# Side chains at the interface: a minibinder for GrdX

The binder covers a surface of the GrdX protein from Proteinivoraceae that is formed by a helix and a neighbouring loop. The helix displays both acidic and hydrophobic side chains, and the loop presents an isoleucine beside a lysine.

Target sequence: MLVITNNCMVEEHCYNRKITIIKVETLMEVLIKGRDLVHKNYNLLNHPLCTSIKPYPNLYKTILLEEGERVDFASVNLIENAIGVAKKFAEREMVALSNDVLKDYQLIDYGVFLETIK

Starting minibinder, 64 residues: NHKSKKEIEELFKKVDKMSKEENFKLMRKVFSEFGNEEQYLELAKVFAGKINFYLKKIIRIFYQ

Structure prediction before any mutation:
């Protein structure tokens, strides 16, 4: 299992559990790294879409991958759709979010991650 | 749909007094109010383990 995240809470968990991780800074970097690995025969273990709970995507993203034997077209479709959504939001002016709201998004991403690895 | 910080704090107190079933109904109602009902269905499993904790975060995200 390989984890790609921009969420420091997920990063800390992975270090404490010796889980292989790629830490990046932005939502788009998470998705692009994920796409690169999908084309190198990694399979997505979780859906990168649909943790957005307003018209914006969750700015914090964690994806999980597993090495496979061939390109998984379901994973390609999932990651390309997520990149398309993220590009549309990157074209908008940034909404100023409070530190409390940003923390809330981190905790939701972390909660989804913990549920996924169960 | 904006609520003041004081109004949000009062909602948090209400959440602490309500049952788990009542809190799930409130969370679904809040997601529905903001057009996010599909996202609620996808996240319900995450919420089930800590409903009060996540409901407060959802309230802050949607109403702040």
């Amino acid at each position: 299992m390989l984890v790609i995240t921009n969420n420091c809470m997920v990063e800390e968990h992975c270090y404490n559990r010796k889980i292989t991780i790629i830490k990046v800074e932005t939502l788009m970097e998470v998705l692009i790294k994920g796409r690169d690995l999908v084309h190198k025969n990694y399979n997505l273990l979780n859906h990168p879409l649909c943790t957005s709970i307003k018209p914006y995507p969750n700015l914090y993203k964690t994806i999980l991958l597993e090495e496979g034997e061939r390109v998984d077209f379901a994973s390609v479709n999932l990651i390309e759709n997520a990149i398309g959504v993220a590009k549309k939001f990157a074209e908008r002016e940034m909404v100023a979010l409070s530190n409390d709201v940003l923390k809330d998004y981190q905790l939701i991403d972390y909660g989804v991650f913990l549920e996924t690895i169960k | 749909n904006h609520k003041s910080k004081k109004e949000i704090e009062e909602l948090f107190k209400k959440v602490d007094k309500m049952s788990k079933e009542e809190n799930f109904k409130l969370m679904r109602k809040v997601f529905s109010e903001f057009g996010n009902e599909e996202q609620y269905l996808e996240l319900a499993k995450v919420f089930a383990g800590k409903i009060n904790f996540y409901l407060k975060k959802i309230i802050r995200i949607f109403y702040q």

All structures and binding outcomes here come from computation, and none is measured.

At the start, binder F31, N36, Q39 and F62 gather around I53 in the target loop. Binder K45 and V46, in helix 3, meet the target helix near E115, while Y54, K57, R60 and I61, in helix 4, follow it from target I108 to D100. Each design is built on, and compared with, the best one so far, which we call the baseline.

## Design 1: Q39M and L43F

In comparison to the baseline, the binder carrying Q to M at position 39 and L to F at position 43 shows a predicted loss of affinity. Both sit in helix 3. M39 trades target I53 for C50, while F43 rests against target T51 and I53, where leucine only grazed the surface. Binder Q64 also leaves target V101. Added hydrophobic contact does not guarantee a gain, and we keep the starting design.

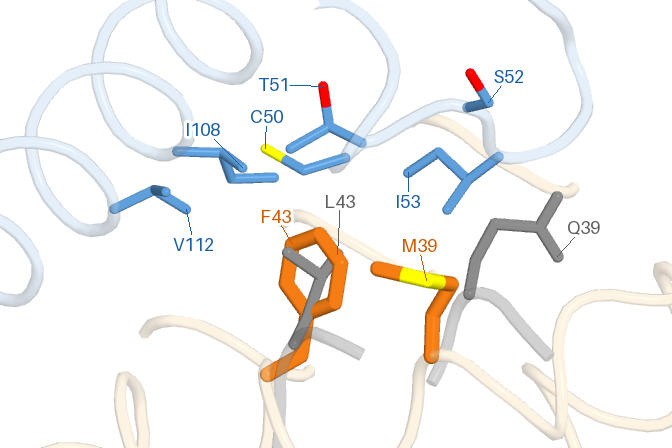
Q39M and L43F near target C50, T51 and I53, with old side chains in gray, new ones in orange and target residues in blue. In every panel, a dashed line is a polar contact in that particular model; the description keeps to bonds found in a majority of the models.

## Design 2: R60F and F62E

If you replace R with F at position 60 and F with E at position 62, predicted binding drops sharply. The complex can no longer be modelled reliably, so we reason from the old contacts. In helix 4, R60 forms a salt bridge with target D104, which phenylalanine cannot do. F62 covers target I53 and K54, and glutamate would put a charge against that isoleucine. Either mismatch could be responsible.

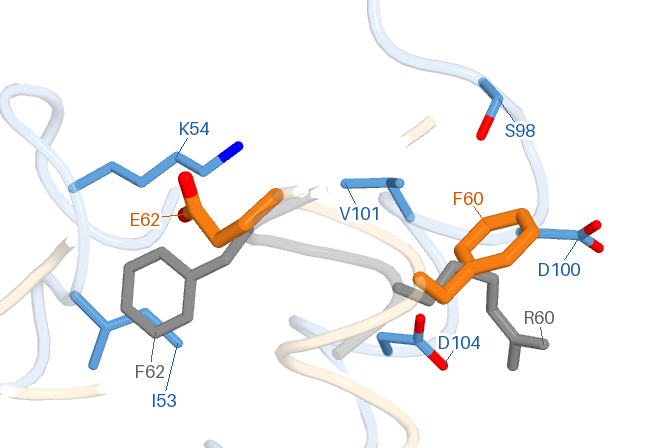
R60F and F62E laid onto the earlier design's pose, near target I53, K54, D100 and D104.

## Design 3: Q64H

For binding to the target, Q to H at position 64 is predicted to be harmful. This final binder residue gives up a hydrogen bond to target S98, keeps V101 and adds L97. Although binder Q39 gains a hydrogen bond to the backbone of target S52, the exchange apparently does not pay in this setting.

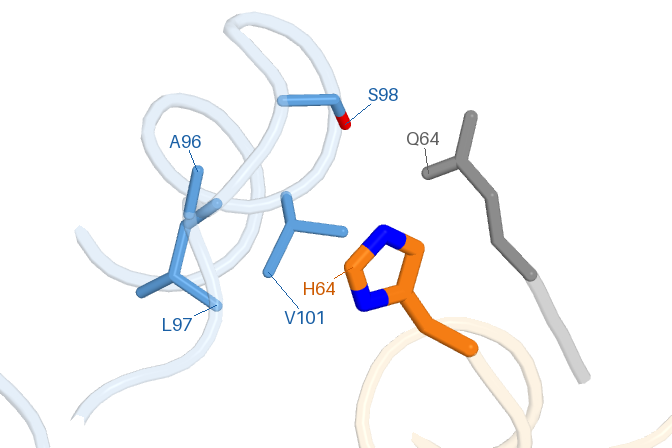
Q64H beside target L97, S98 and V101.

## Design 4: F31V, Q39L and R60V

The binder carrying F to V at position 31, Q to L at position 39 and R to V at position 60 shows a large predicted loss of affinity. Its placement on the target is uncertain. In the baseline, F31 in helix 2 and Q39 both touch target I53, and valine has far less reach than phenylalanine. Position 60 also loses its charge, so the cause remains open.

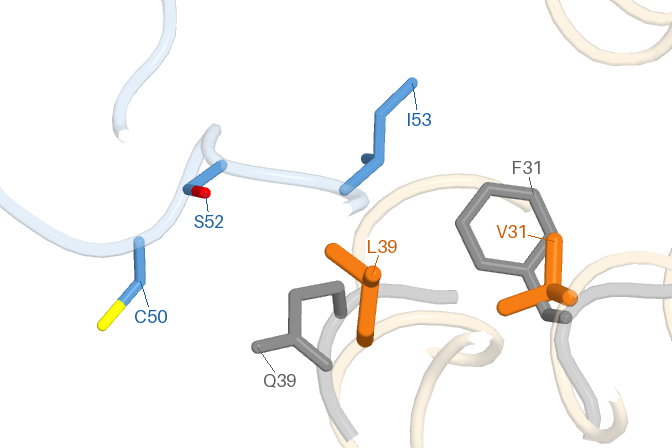
F31V and Q39L laid onto the earlier design's pose, near target C50, S52 and I53.

## Design 5: E42A, Y54L and R60Q

If you make E to A at position 42, Y to L at position 54 and R to Q at position 60, expected binding falls steeply. No dependable complex emerges. E42 has only a glancing contact with target C50, so the likelier costs are removing the Y54 ring from target I108 and neutralizing R60. Glutamine can donate hydrogen bonds to target D104, but cannot form a salt bridge.

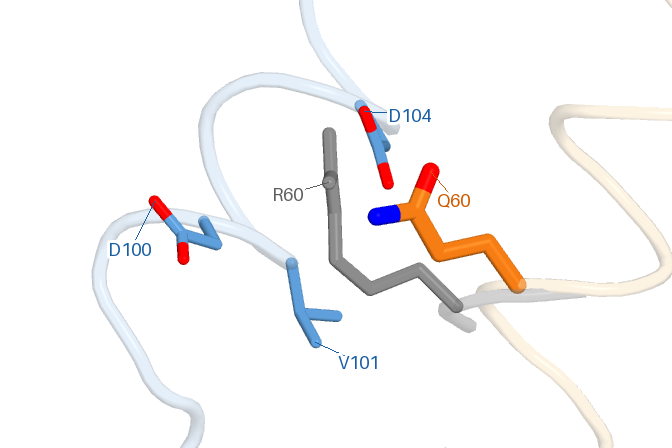
R60Q with target D100, V101 and D104.

## Design 6: E42W, V46Q and I61W

The combination of E to W at position 42, V to Q at position 46 and I to W at position 61 is predicted to be very harmful. The binding geometry is unresolved. V46 normally lies on target G111, V112 and E115, a partly nonpolar patch that may suit glutamine poorly. I61 fits against target D104 and Y105, where tryptophan may be too bulky. The part played by W42 cannot be separated out.

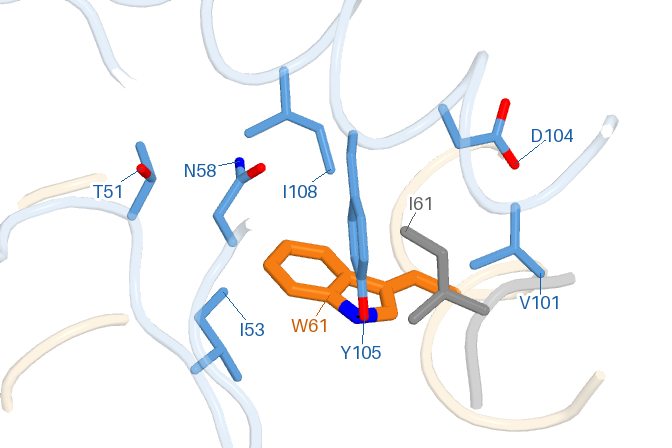
I61W among target I53, D104, Y105 and I108.

## Design 7: F53A and K57I

Relative to the baseline, the binder with F to A at position 53 and K to I at position 57 shows about the same predicted affinity. In helix 4, A53 gives up a faint contact with target L107. I57 loses the salt bridge to target D104, but still touches D104 and L107 and adds I108. Hydrophobic contact may make up for the lost charge pair. A tie does not displace the baseline.

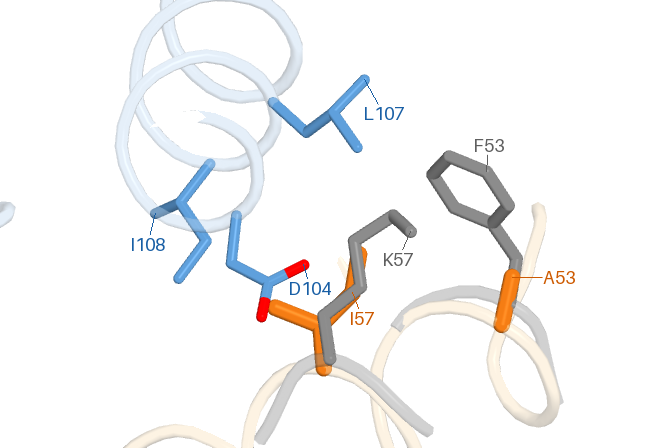
F53A and K57I opposite target D104, L107 and I108.

## Design 8: Y54F and I61F

If you replace Y with F at position 54 and I with F at position 61, predicted binding goes down heavily. The model finds no trustworthy arrangement. Position 54, next to target I108, loses only a hydroxyl, whereas position 61 takes on a rigid ring against target D104 and Y105. Crowding at 61 would fit the tryptophan result too, though neither replacement is tested alone.

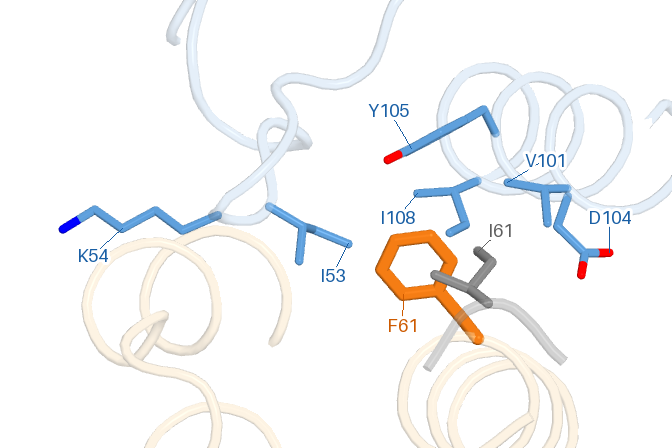
I61F near target I53, D104, Y105 and I108.

## Design 9: V46A and Q64N

For modelled binding, V to A at position 46 with Q to N at position 64 is essentially inconsequential. A46 retains target V112 and E115 but leaves G111, and N64 retains target V101 without the hydrogen bond to S98. Meanwhile binder F47 reaches target I108 and V112, and binder Y54 reaches G111. These neighbours may compensate for the shorter side chains. The baseline stays.

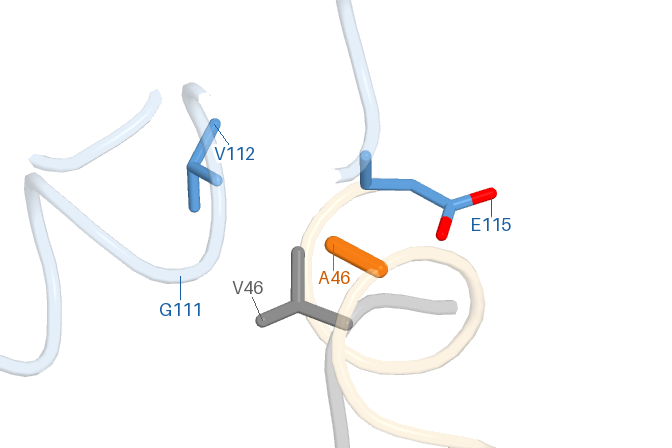
V46A facing target G111, V112 and E115.

## Design 10: Q39L, Y54H and I58N

With Q to L at position 39, Y to H at position 54 and I to N at position 58, the binder shows a major loss of predicted affinity. There is no reliable structure to inspect. Y54 touches target I108, and I58 lies at the edge of target I53 and I108, so more polar replacements may weaken a hydrophobic region. L39 also removes an amide beside the target loop.

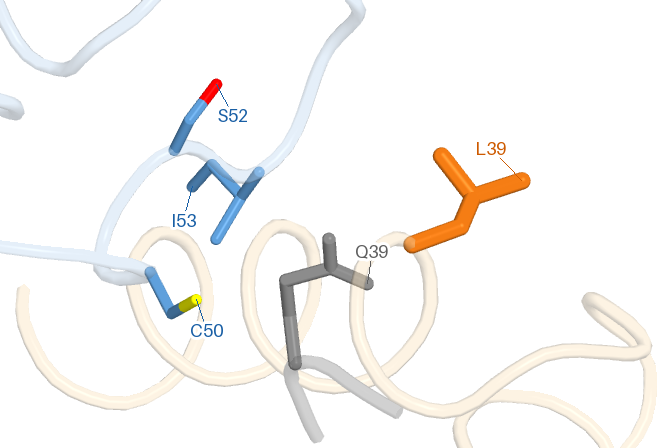
Q39L laid onto the earlier design's pose, beside target C50, S52 and I53.

## Design 11: E42A, K45R and F53K

If you make E to A at position 42, K to R at position 45 and F to K at position 53, computed binding declines sharply. The binder has no well-defined position. R45 preserves the positive charge near target E115, and the old residues at 42 and 53 only skim target C50 and L107. These contacts do not explain so large a loss.

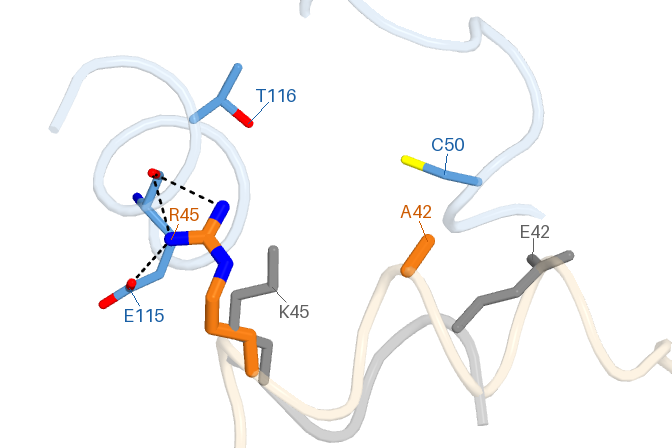
E42A and K45R near target C50, E115 and T116.

## Design 12: E42F

For binding to the target, E to F at position 42 is predicted to be beneficial. Glutamate hardly meets target C50, whereas phenylalanine settles against both C50 and V112. Binder F47 also engages target I108 and G111, and binder Q39 hydrogen-bonds to the backbone of target S52.

Because this replacement stands alone, we can credit it. The ring probably covers a nonpolar patch between the target's loop and helix that a carboxylate suits poorly. This design becomes the baseline.

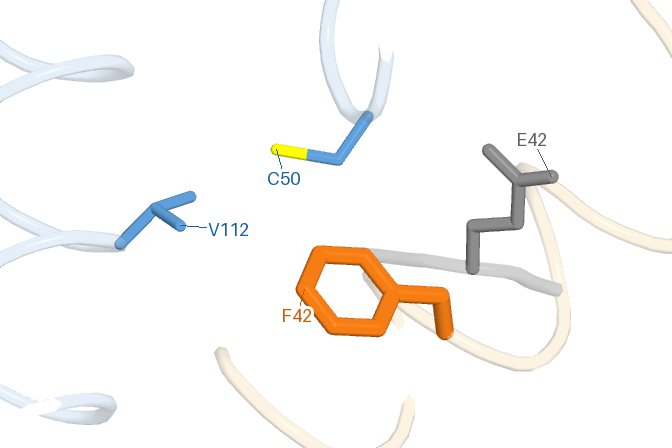
E42F with target C50 and V112.

## Design 13: I61V, F62L and Q64H

In comparison to the new baseline, the binder carrying I to V at position 61, F to L at position 62 and Q to H at position 64 shows a predicted gain in affinity. V61 keeps target D104 and Y105, L62 touches target K54 as well as I53, and H64 again swaps the bond to target S98 for contact with L97. Binder I58 now meets target I53, and the hydrogen bond from binder Q39 moves to the backbone of target C50.

Smaller side chains may let the end of helix 4 seat better. H64 alone was unfavorable earlier, so either its effect depends on context or the other replacements outweigh it. All three carry forward.

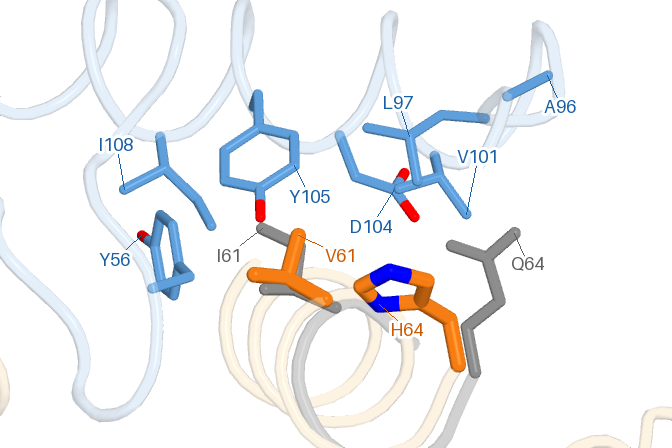
I61V and Q64H near target L97, V101, D104 and Y105.

## Design 14: F31L, F34V and F42Y

If you make F to L at position 31, F to V at position 34 and F to Y at position 42, predicted binding goes far down. L31 still touches target I53, and position 34 remains peripheral. Y42 keeps target V112 and hydrogen-bonds to T116, but loses C50, while binder H64 leaves target L97. The hydroxyl may draw the ring off its patch, or removing two rings from helix 2 may unsettle the binder. The baseline is unchanged.

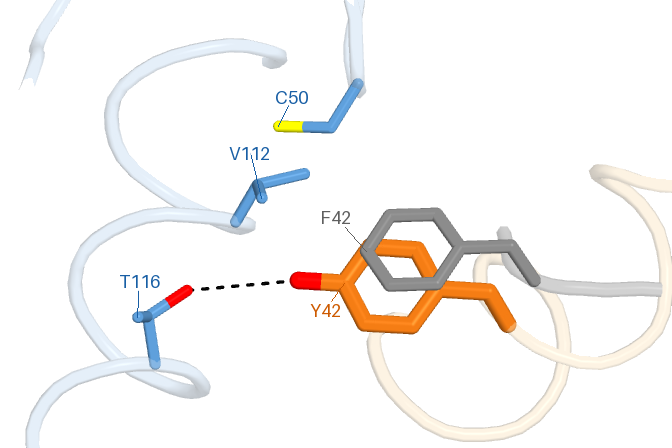
F42Y beside target C50, V112 and T116.

## Design 15: F12R and K25E

The pair F to R at position 12 and K to E at position 25 is predicted to help binding. These positions, in helices 1 and 2, have no lasting contact with the target before or after. Elsewhere, binder L62 gains a backbone hydrogen bond to target K54, and binder K57 loses its salt bridge to target D104. The effect is presumably indirect, and the contacts do not reveal its cause. Both replacements join the baseline.

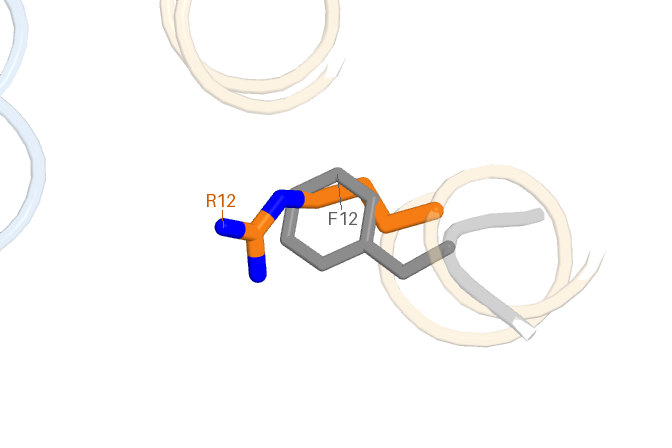
F12R, with no target residue close enough to be drawn.

## Design 16: Q39L, L62W and H64Y

The binder carrying Q to L at position 39, L to W at position 62 and H to Y at position 64 shows a large drop in expected affinity. Its docking is uncertain. Leucine lacks the amide with which Q39 can bond to the backbone of target C50. Tryptophan may crowd target I53 and K54, and tyrosine enlarges the residue beside target V101. Any of these could contribute.

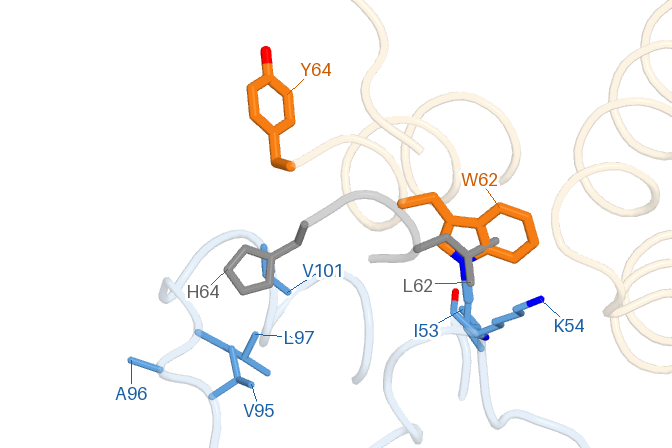
L62W and H64Y near target I53, K54, L97 and V101.

## Design 17: V61I and H64Q

If you restore the original residues, with V to I at position 61 and H to Q at position 64, predicted binding goes down. Both keep their side-chain partners, but binder positions 61 and 62 lose backbone hydrogen bonds to target K54. Binder Q39 also loses its bond to target C50, and binder I58 leaves target I108. The salt bridge from binder K57 to target D104 returns without rescuing the design. One reading is that the longer isoleucine holds helix 4 off the target loop, although position 64 changes too.

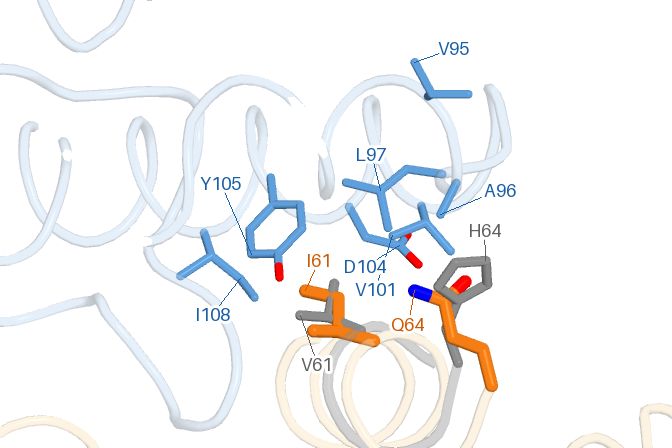
V61I and H64Q near target V101, D104 and Y105.

## Design 18: Y54R, R60M and L62I

Together, Y to R at position 54, R to M at position 60 and L to I at position 62 are predicted to be strongly harmful. No credible complex is obtained. Baseline R60 forms salt bridges with target D100 and D104, which methionine cannot maintain. R54 puts a charge where a ring covers target G111, and I62 changes the branching next to target I53 and K54. Their separate costs are unknown.

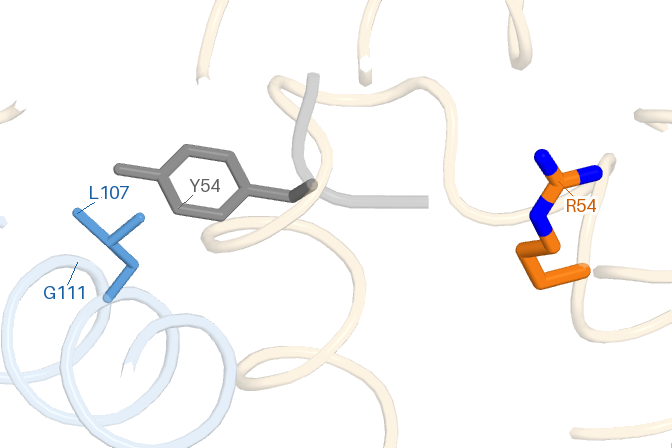
Y54R laid onto the earlier design's pose, near target L107 and G111.

## Design 19: L43I

Against the baseline, the binder with L to I at position 43 shows a loss of predicted affinity. Leucine brushes target I53 and V112. Isoleucine presses more firmly on I53, but binder L62 loses its backbone hydrogen bond to target K54. As with F43 in design 1, closer contact from this position may disturb the fit elsewhere.

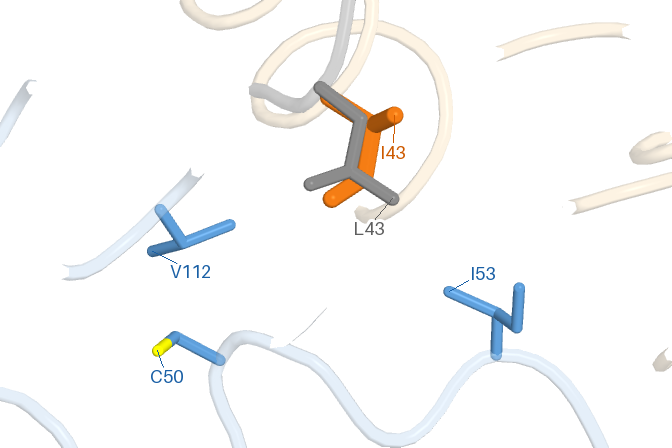
L43I near target C50, I53 and V112.

## What the predictions favor on GrdX

Design 15 is the best overall, with a confidently modelled interface and far stronger predicted binding than the start. It carries F12R, K25E, E42F, I61V, F62L and Q64H.

Final sequence: NHKSKKEIEELRKKVDKMSKEENFELMRKVFSEFGNEEQYLFLAKVFAGKINFYLKKIIRVLYH

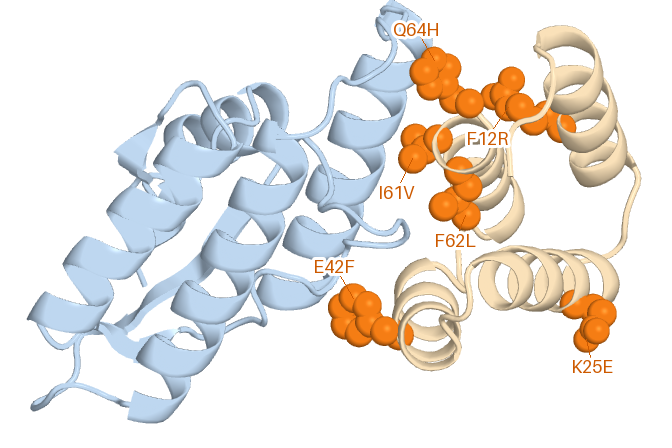
The final complex, with the target in pale blue, the binder in pale orange and side chains that differ from the start as orange spheres.

The predictions favor nonpolar cover across the middle of the site. The clearest case is phenylalanine at binder position 42, over target C50 and V112. Beside it, binder V46, F47, Y54 and I58 cover the target helix from I108 to E115, with alanine apparently tolerated at 46.

At the target loop, they favor binder F31 against I53 and the amide of binder Q39 near the C50 backbone. Modest hydrophobic residues, V61 and L62, accompany backbone hydrogen bonds to target K54. Binder H64, on target V101, is favored only as part of that combination.

At the acidic end, they favor binder R60 opposite target D100 and D104, while the salt bridge from binder position 57 appears dispensable.

They argue against large rings at binder position 61, tryptophan at 62, and phenylalanine or isoleucine at 43. Every design that replaces binder Q39, Y54 or R60 also has weaker predicted binding. Since most of these warnings come from combined replacements, they remain hypotheses about the individual positions.